Refining a nanobody against an S-Ena endospore appendage

The target is an S-Ena type endospore appendage protein from the Bacillaceae, a building block of the fibres on bacterial spores. The site combines strands and neighbouring loops, with hydrophobic side chains, polar amides and positively charged arginines. Every structure and binding outcome here comes from computation, and nothing has been measured.

Target sequence: MNCYNKPLGWKEDKCPPRPKVECKTVQFENCAPFSGTGNQSVNTIFDVESNNIPVIAAGTVENFSSQAINVRFERSVSNQPIVLLVQPQSSLTFVYDHLTRIATTGTAPEKTYHGSLKIQVNYSFETKCER

Starting nanobody sequence: QVQLAESGGGLVQPGGSLRLSCSASGGTKNLWLMGWYRQAPGKQRELVASIQGDEGSNTNYADSVKGRFTISRDNVEKRVYLEMNNLKPEDTAVYYCNAWFDDDVYWGQGTQVTVSS

Here is the predicted structure of the unmutated complex.
Amino acid sequence: MNCYNKPLGWKEDKCPPRPKVECKTVQFENCAPFSGTGNQSVNTIFDVESNNIPVIAAGTVENFSSQAINVRFERSVSNQPIVLLVQPQSSLTFVYDHLTRIATTGTAPEKTYHGSLKIQVNYSFETKCER
Amino acid sequence: QVQLAESGGGLVQPGGSLRLSCSASGGTKNLWLMGWYRQAPGKQRELVASIQGDEGSNTNYADSVKGRFTISRDNVEKRVYLEMNNLKPEDTAVYYCNAWFDDDVYWGQGTQVTVSS
């Protein structure tokens, strides 16, 4: 009766609402030591594989060594990395969006270096809320 | 494979000037960080100056050379230069060109700079 002879209306007097797009935010924190050998090889200390999820990262690179270290920040929106020098016994605070990689080298090729990375990472992605 | 070659070293009196040049060959890409290191006898190799990227506006200097040395870069010719002024005997060392590209670090063979009367 009420469902029958209404073939046209049954399809859409009421268009289904557009799917709600919800932005989910994932946050993680890490404090991780790192070490490497001089300026002879590259040491990756943070890496995000996906280019589809922009990552906002804030943190501090601490250099506990007696030598300066180079820190390279790679972003998915630029083919030019940013390389900064962290002085001995000092730190570098950073905030970058679209961060994909942090890598280090030392400045004294025959000596080890060490430090810590404190980092907070936030990223957002869309989800569909349907059941 | 990138190869680096230094030139411009030599003997100079205190207060004199030298200009070092480093050329990059074999590779095809912009070197993300280029710089100069030096190693005096009995000492460890230390950073003298570095310059990053294509624009070259981000430079770093060791405290001992600030105001006397200037690093610059020619991205077209793939060269990095170190202009050394007011040289002191303490600047005597082998100077090495260095580059960081992609996942690799490259070194030149070194050029001797001697500051002596």

Residues are numbered sequentially along each chain, not by an antibody scheme. In the starting model, the nanobody's CDR1 loop rests Trp32 against target Arg72 and Pro81, and Leu33 against target Asn70 and Val83. From CDR2, Gln52 also meets target Val83. In CDR3, Trp100 lies across a patch including target Val42 and Thr105, and Asp103 forms a salt bridge with target Arg101. Nanobody Tyr37, Asn98 and Trp107 hydrogen-bond to target Asn39.

Each round applies one or more mutations to the baseline, the best design so far. Mutated positions always belong to the nanobody.

Round 1 puts leucine in place of Gly53 in CDR2, and predicted affinity falls sharply. The glycine only grazes target Gln80, and the variant has no reliable pose to inspect. Glycine needs little room and allows unusual backbone angles, so this version of the loop may be unable to accommodate a bulky side chain. The baseline stays.

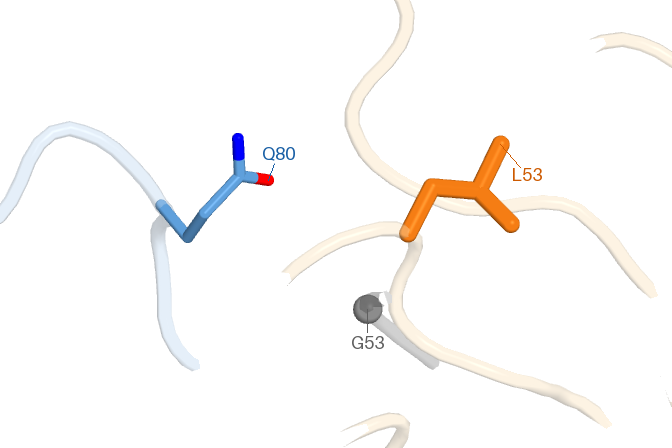
Leucine in place of Gly53 near target Gln80, with the old side chain gray, the new one orange and target residues blue. Each close-up shows one of several predicted models, with close polar atoms joined by dashes; the text counts only contacts that most of the models share.

Round 2 combines leucine in place of Gln52 and glycine in place of Asp54, both in CDR2, with aspartate in place of Asn98 in CDR3. The modelled interaction gets weaker. In the baseline, Gln52 lies against target Val83 and hydrogen-bonds to its backbone, Asp54 brushes target Gln80, and Asn98 hydrogen-bonds to target Asn39. Leucine cannot make a side-chain hydrogen bond, and aspartate brings a charge, but without a trustworthy pose or separate tests no one mutation can be blamed. All three are dropped.

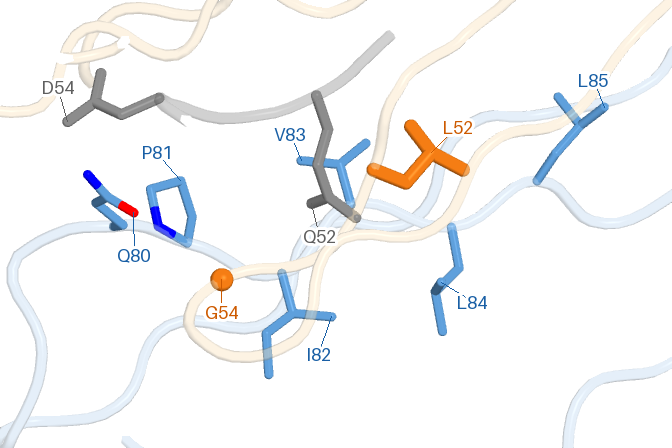
Leucine in place of Gln52 and glycine in place of Asp54, beside target Gln80 through Leu85.

With phenylalanine in place of Trp100 in round 3, predicted affinity holds about level. The smaller CDR3 ring keeps target Val42 and Thr105 and reaches Asn39, but gives up Arg72, Ala103 and Thr104. Elsewhere, nanobody Asp103 gains a salt bridge to target Arg72 and Tyr37 a hydrogen bond to the backbone of target Thr107, while some packing is lost. The gains and losses seem to cancel, and the baseline keeps tryptophan.

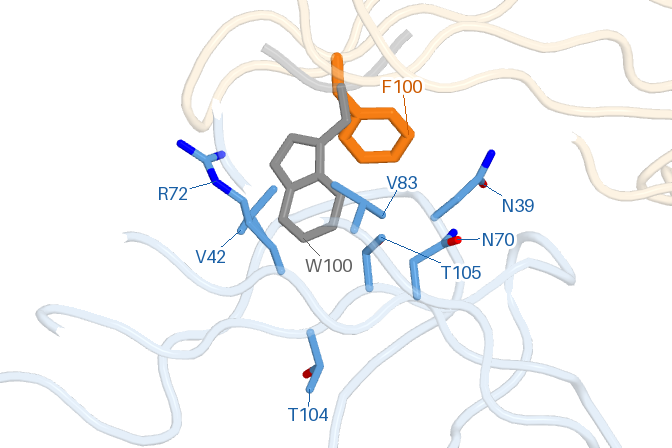
Phenylalanine in place of Trp100, with target Asn39, Val42, Arg72 and Thr105.

Round 4 tries serine in place of Asn30 in CDR1, and the modelled interaction gets stronger. Neither residue touches the target consistently, so the contacts do not explain the gain. An effect on the shape of the loop is possible. Ser30 joins the baseline.

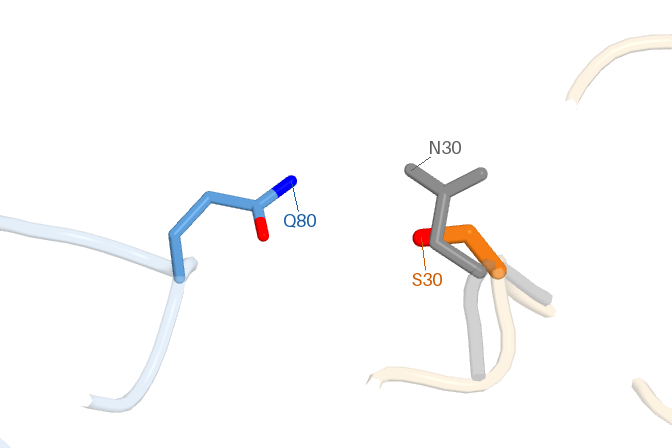
Serine in place of Asn30, shown with target Gln80.

Round 5 brings together alanine in place of Gln52, threonine in place of Asn58 and phenylalanine in place of Trp100. Predicted affinity rises, and the pose shifts. Ala52 still sits against target Val83 but lacks glutamine's hydrogen bond to that backbone. Thr58 in CDR2 now supplies such a bond and also contacts target Leu84, whereas Asn58 had no lasting contact. Phe100 settles on target Asn39, Val42 and Thr105, and nanobody Tyr37 again bonds to the backbone of target Thr107.

Phenylalanine alone made little difference earlier, which hints at a role for the CDR2 pair, but the gain can only be credited to the combination. All three mutations are carried forward.

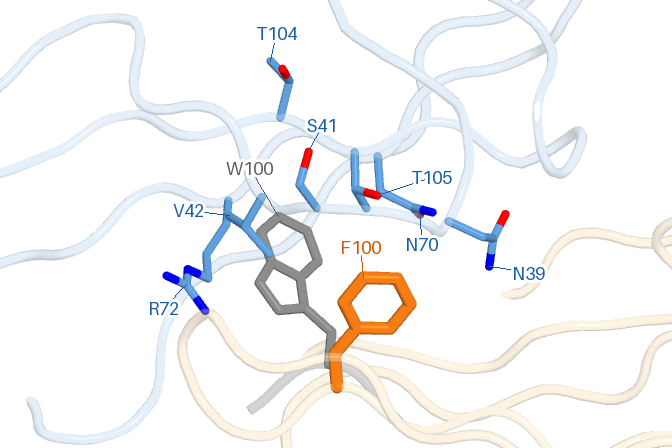
Phenylalanine in place of Trp100, with target Asn39, Ser41, Val42, Arg72 and Thr105.

Valine in place of Thr58, in round 6, leaves the modelled interaction much as it was. Valine has nearly the shape of threonine but no hydroxyl. It loses the hydrogen bond to target Val83 and the contact with Leu84, and only skims Val83 and Leu85. That bond therefore appears dispensable, a caution against crediting every new contact for an improvement. Thr58 stays.

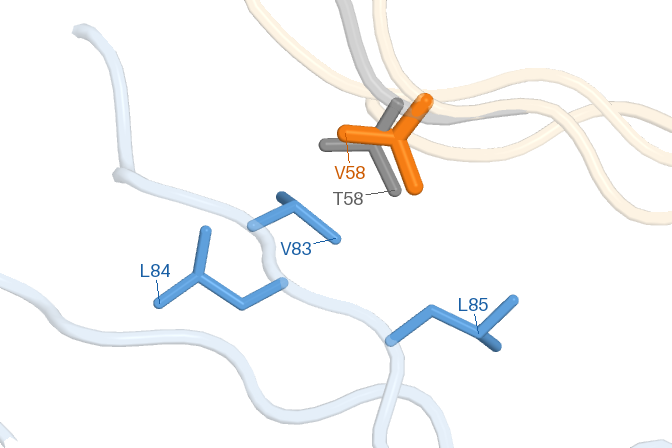
Valine in place of Thr58, next to target Val83, Leu84 and Leu85.

In round 7, leucine in place of Asp102 in CDR3 makes predicted affinity fall. Both residues hydrogen-bond to target Arg72 through their own backbone, so the direct contact survives, while nanobody Thr58 loses touch with target Leu84. A hydrophobic side chain may be a poor fit near the charged arginine. The mutation is discarded.

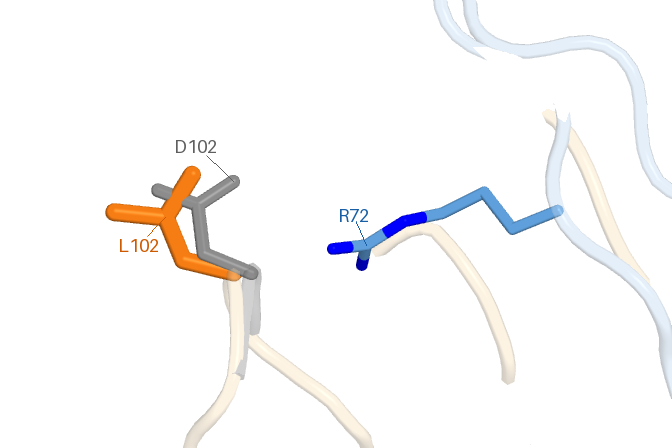
Leucine in place of Asp102, beside target Arg72.

Round 8 places serine at the same position, in place of Asp102, and predicted affinity barely moves. The backbone bond to target Arg72 persists. Thr58 again parts from target Leu84, so that loss is unlikely to explain the result with leucine. Together the two rounds suggest that a polar side chain suits position 102 but need not be charged. The baseline retains aspartate.

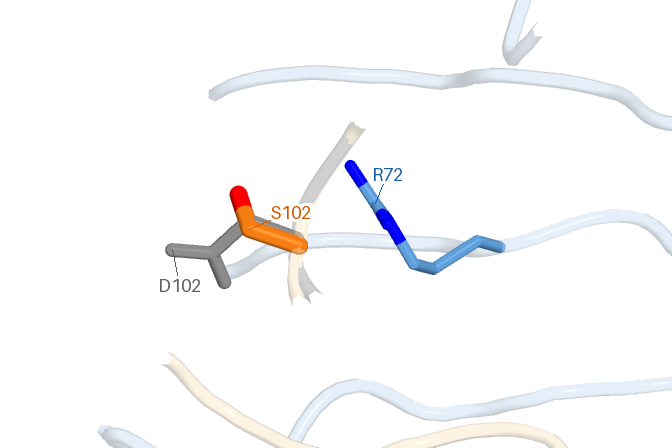
Serine in place of Asp102, beside target Arg72.

For round 9, tyrosine goes in place of Phe100, and the modelled interaction is essentially unchanged. The ring still lies on target Val42 and Thr105, and the residue now hydrogen-bonds to Asn39 and Thr105. A hydroxyl must give up bonds to water when it enters an interface, which may offset the new ones. Phe100 remains.

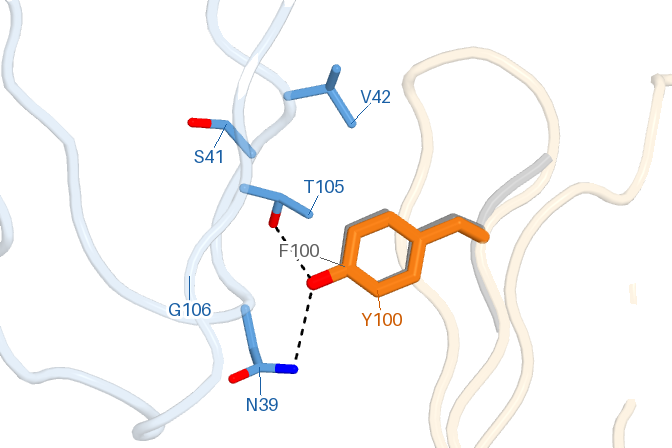
Tyrosine in place of Phe100, with target Asn39, Val42 and Thr105.

Round 10 returns to leucine in place of Gly53, and predicted affinity rises. Where glycine only brushed target Pro81 and Val83, Leu53 makes a hydrogen bond from its backbone to target Gln80. Its neighbour Asp54 now lies against target Val83 and bonds to that backbone, while Thr58 lets go of target Val83 and Leu84. The leucine side chain shows no packing of its own, so it probably acts by repositioning CDR2.

The same mutation was very damaging in round 1. Since then, positions 30, 52, 58 and 100 have changed and the pose has shifted. The smaller Ala52 next door may make room, though no variant isolates this. A mutation's effect depends on the sequence around it, and Leu53 now enters the baseline.

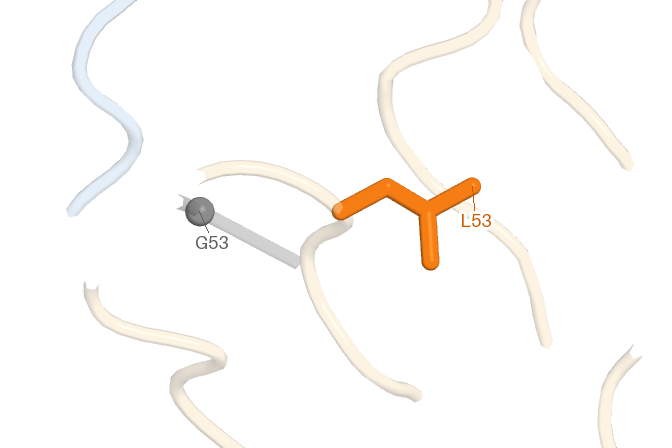
Leucine in place of Gly53, with the earlier nanobody laid onto the new pose and no target residue near enough to draw.

Round 11 tests isoleucine in place of Leu33 in CDR1, and the modelled interaction gets weaker. Isoleucine keeps the contact with target Asn70 and adds Val83, while nanobody Trp32 gains target Val42. These added contacts do not account for the decline. Isoleucine branches closer to the backbone, which might strain the loop. Leucine is kept.

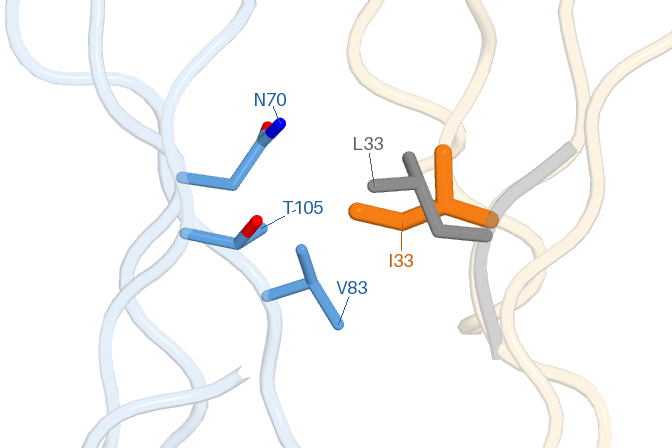
Isoleucine in place of Leu33, with target Asn70, Val83 and Thr105.

Glutamate in place of Asp102, in round 12, has little effect on predicted affinity. The longer side chain preserves the charge, and the backbone still bonds to target Arg72. This fits the idea that the position accepts various polar residues, and the baseline is unchanged.

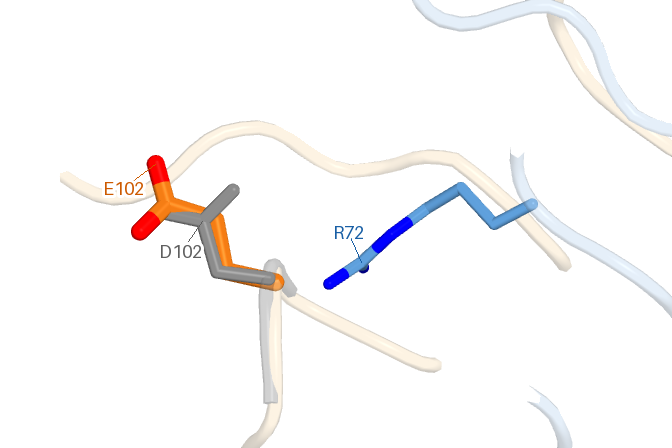
Glutamate in place of Asp102, beside target Arg72.

Round 13 puts serine in place of Asp54, and predicted affinity falls. By now the aspartate lies against target Gln80 and Val83 and hydrogen-bonds to the Val83 backbone. Serine keeps only the packing on Val83, perhaps because it is too short to make the other contacts. A new contact between nanobody Val105 and target Gln40 does not make up the difference, and Asp54 stays.

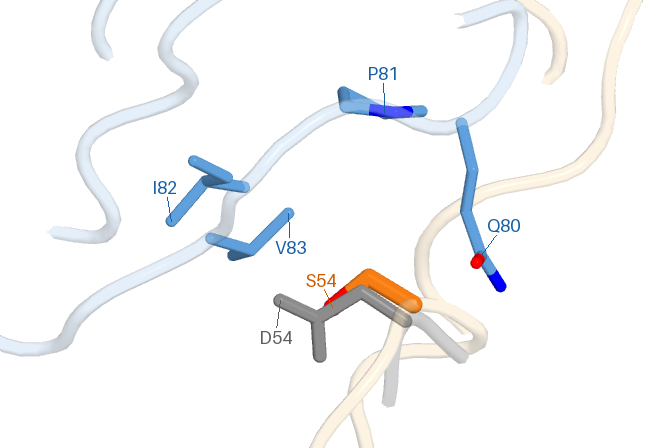
Serine in place of Asp54, along target Gln80 through Val83.

With serine in place of Trp32 in round 14, the modelled interaction gets far weaker. The CDR1 tryptophan spans target Arg72 and Val83, and its broad ring is well suited to covering both an arginine and a hydrophobic side chain. Serine offers almost none of that surface, and the variant yields no dependable pose. Trp32 is likely an anchor, and it is retained.

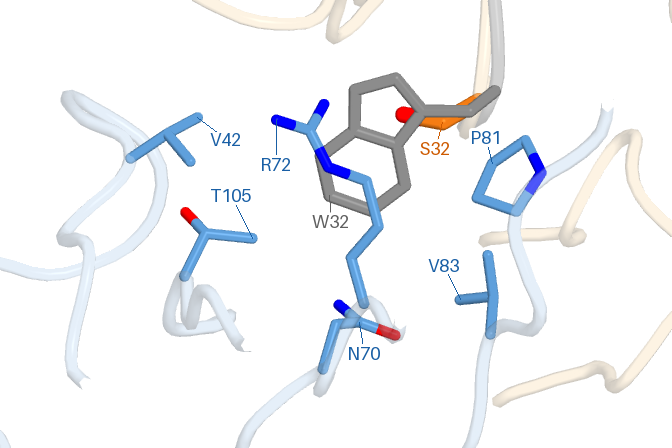
Serine in place of Trp32, laid onto the earlier design's pose, with target Arg72, Pro81 and Val83.

Round 15 tries asparagine in place of Asp54, and predicted affinity falls. Asparagine keeps both the packing and the backbone hydrogen bond at target Val83, and nanobody Thr58 regains its own bond there, so bonding to Val83 is not enough. Like serine, asparagine lacks the negative charge and loses target Gln80. Either could matter, and the baseline keeps aspartate.

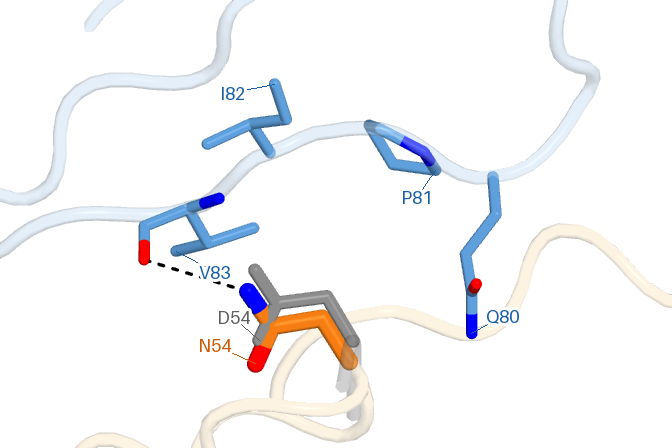
Asparagine in place of Asp54, along target Gln80 through Val83.

In round 16, isoleucine in place of Val105 in CDR3 leaves predicted affinity about the same. Valine only skims target Asn39, Gln40 and Ser41, whereas isoleucine makes firmer contact with the latter two. Extra hydrocarbon against this polar loop seems to earn little, and the mutation is not adopted.

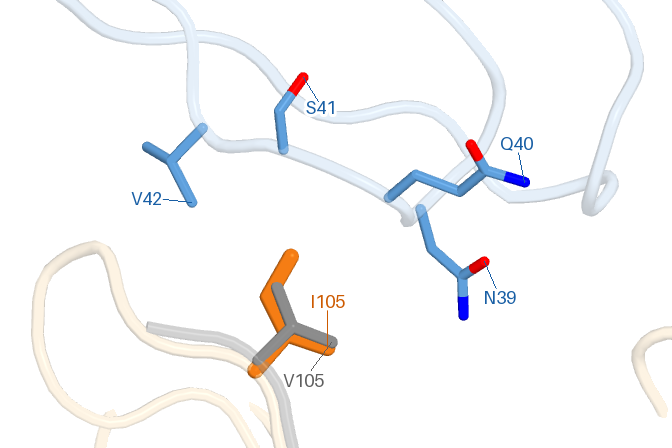
Isoleucine in place of Val105, beside target Asn39 through Val42.

Round 17 puts glutamine in place of Glu55 in CDR2, and the modelled interaction holds steady. A glancing contact with target Gln80 becomes a hydrogen bond from the nanobody's backbone. Neither that bond nor the removal of the charge shows a net effect, so Glu55 stays.

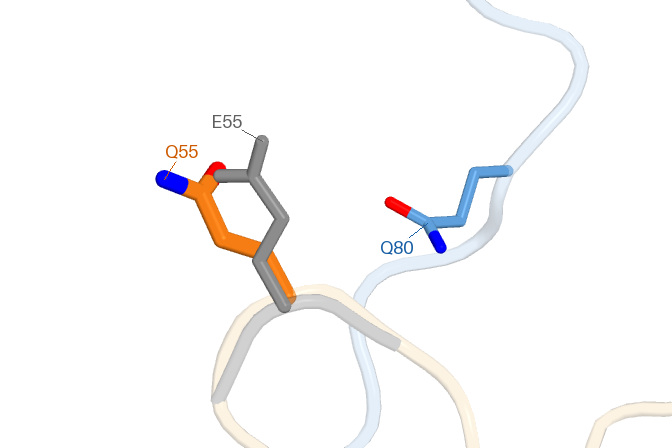
Glutamine in place of Glu55, near target Gln80.

The best design overall is the baseline from round 10, which carries Ser30, Ala52, Leu53, Thr58 and Phe100. Its predicted affinity is far higher than that of the starting nanobody, and its interface is modelled with confidence.

Final nanobody sequence: QVQLAESGGGLVQPGGSLRLSCSASGGTKSLWLMGWYRQAPGKQRELVASIALDEGSTTNYADSVKGRFTISRDNVEKRVYLEMNNLKPEDTAVYYCNAFFDDDVYWGQGTQVTVSS

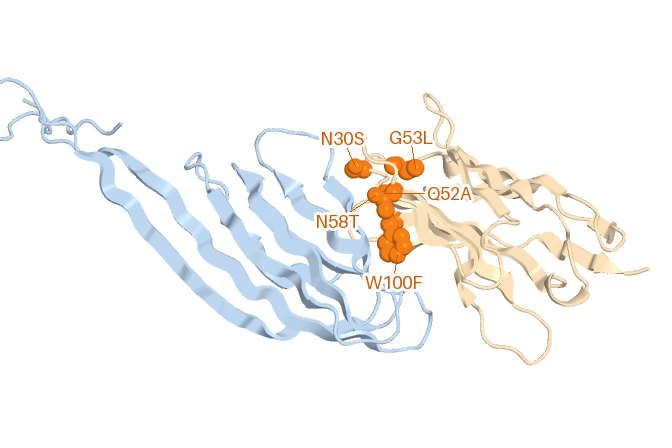
The whole final complex, with the target pale blue, the nanobody pale orange and the side chains that differ from the start as orange spheres.

Against this target, the predictions favor a large aromatic at nanobody position 32, covering target Arg72 and Val83, with leucine at 33 against target Asn70. In CDR2 they favor aspartate at 54, meeting target Gln80 and Val83, and leucine at 53, though only in the later setting that includes Ala52. Serine is preferred to asparagine at 30, for no visible reason. At position 100, all three aromatics tried serve about equally over target Val42 and Thr105, and position 102 accepts polar side chains while its backbone holds target Arg72.

The final model also relies on nanobody Tyr37, Asn98 and Trp107 around target Asn39, and on salt bridges from Asp103 to target Arg72 and Arg101, although none of these was tested alone. The predictions argue against serine at 32, isoleucine at 33, serine or asparagine at 54, and leucine at 102. They show no clear reward for the extra hydrogen bonds at 55 and 100, or for more bulk at 105.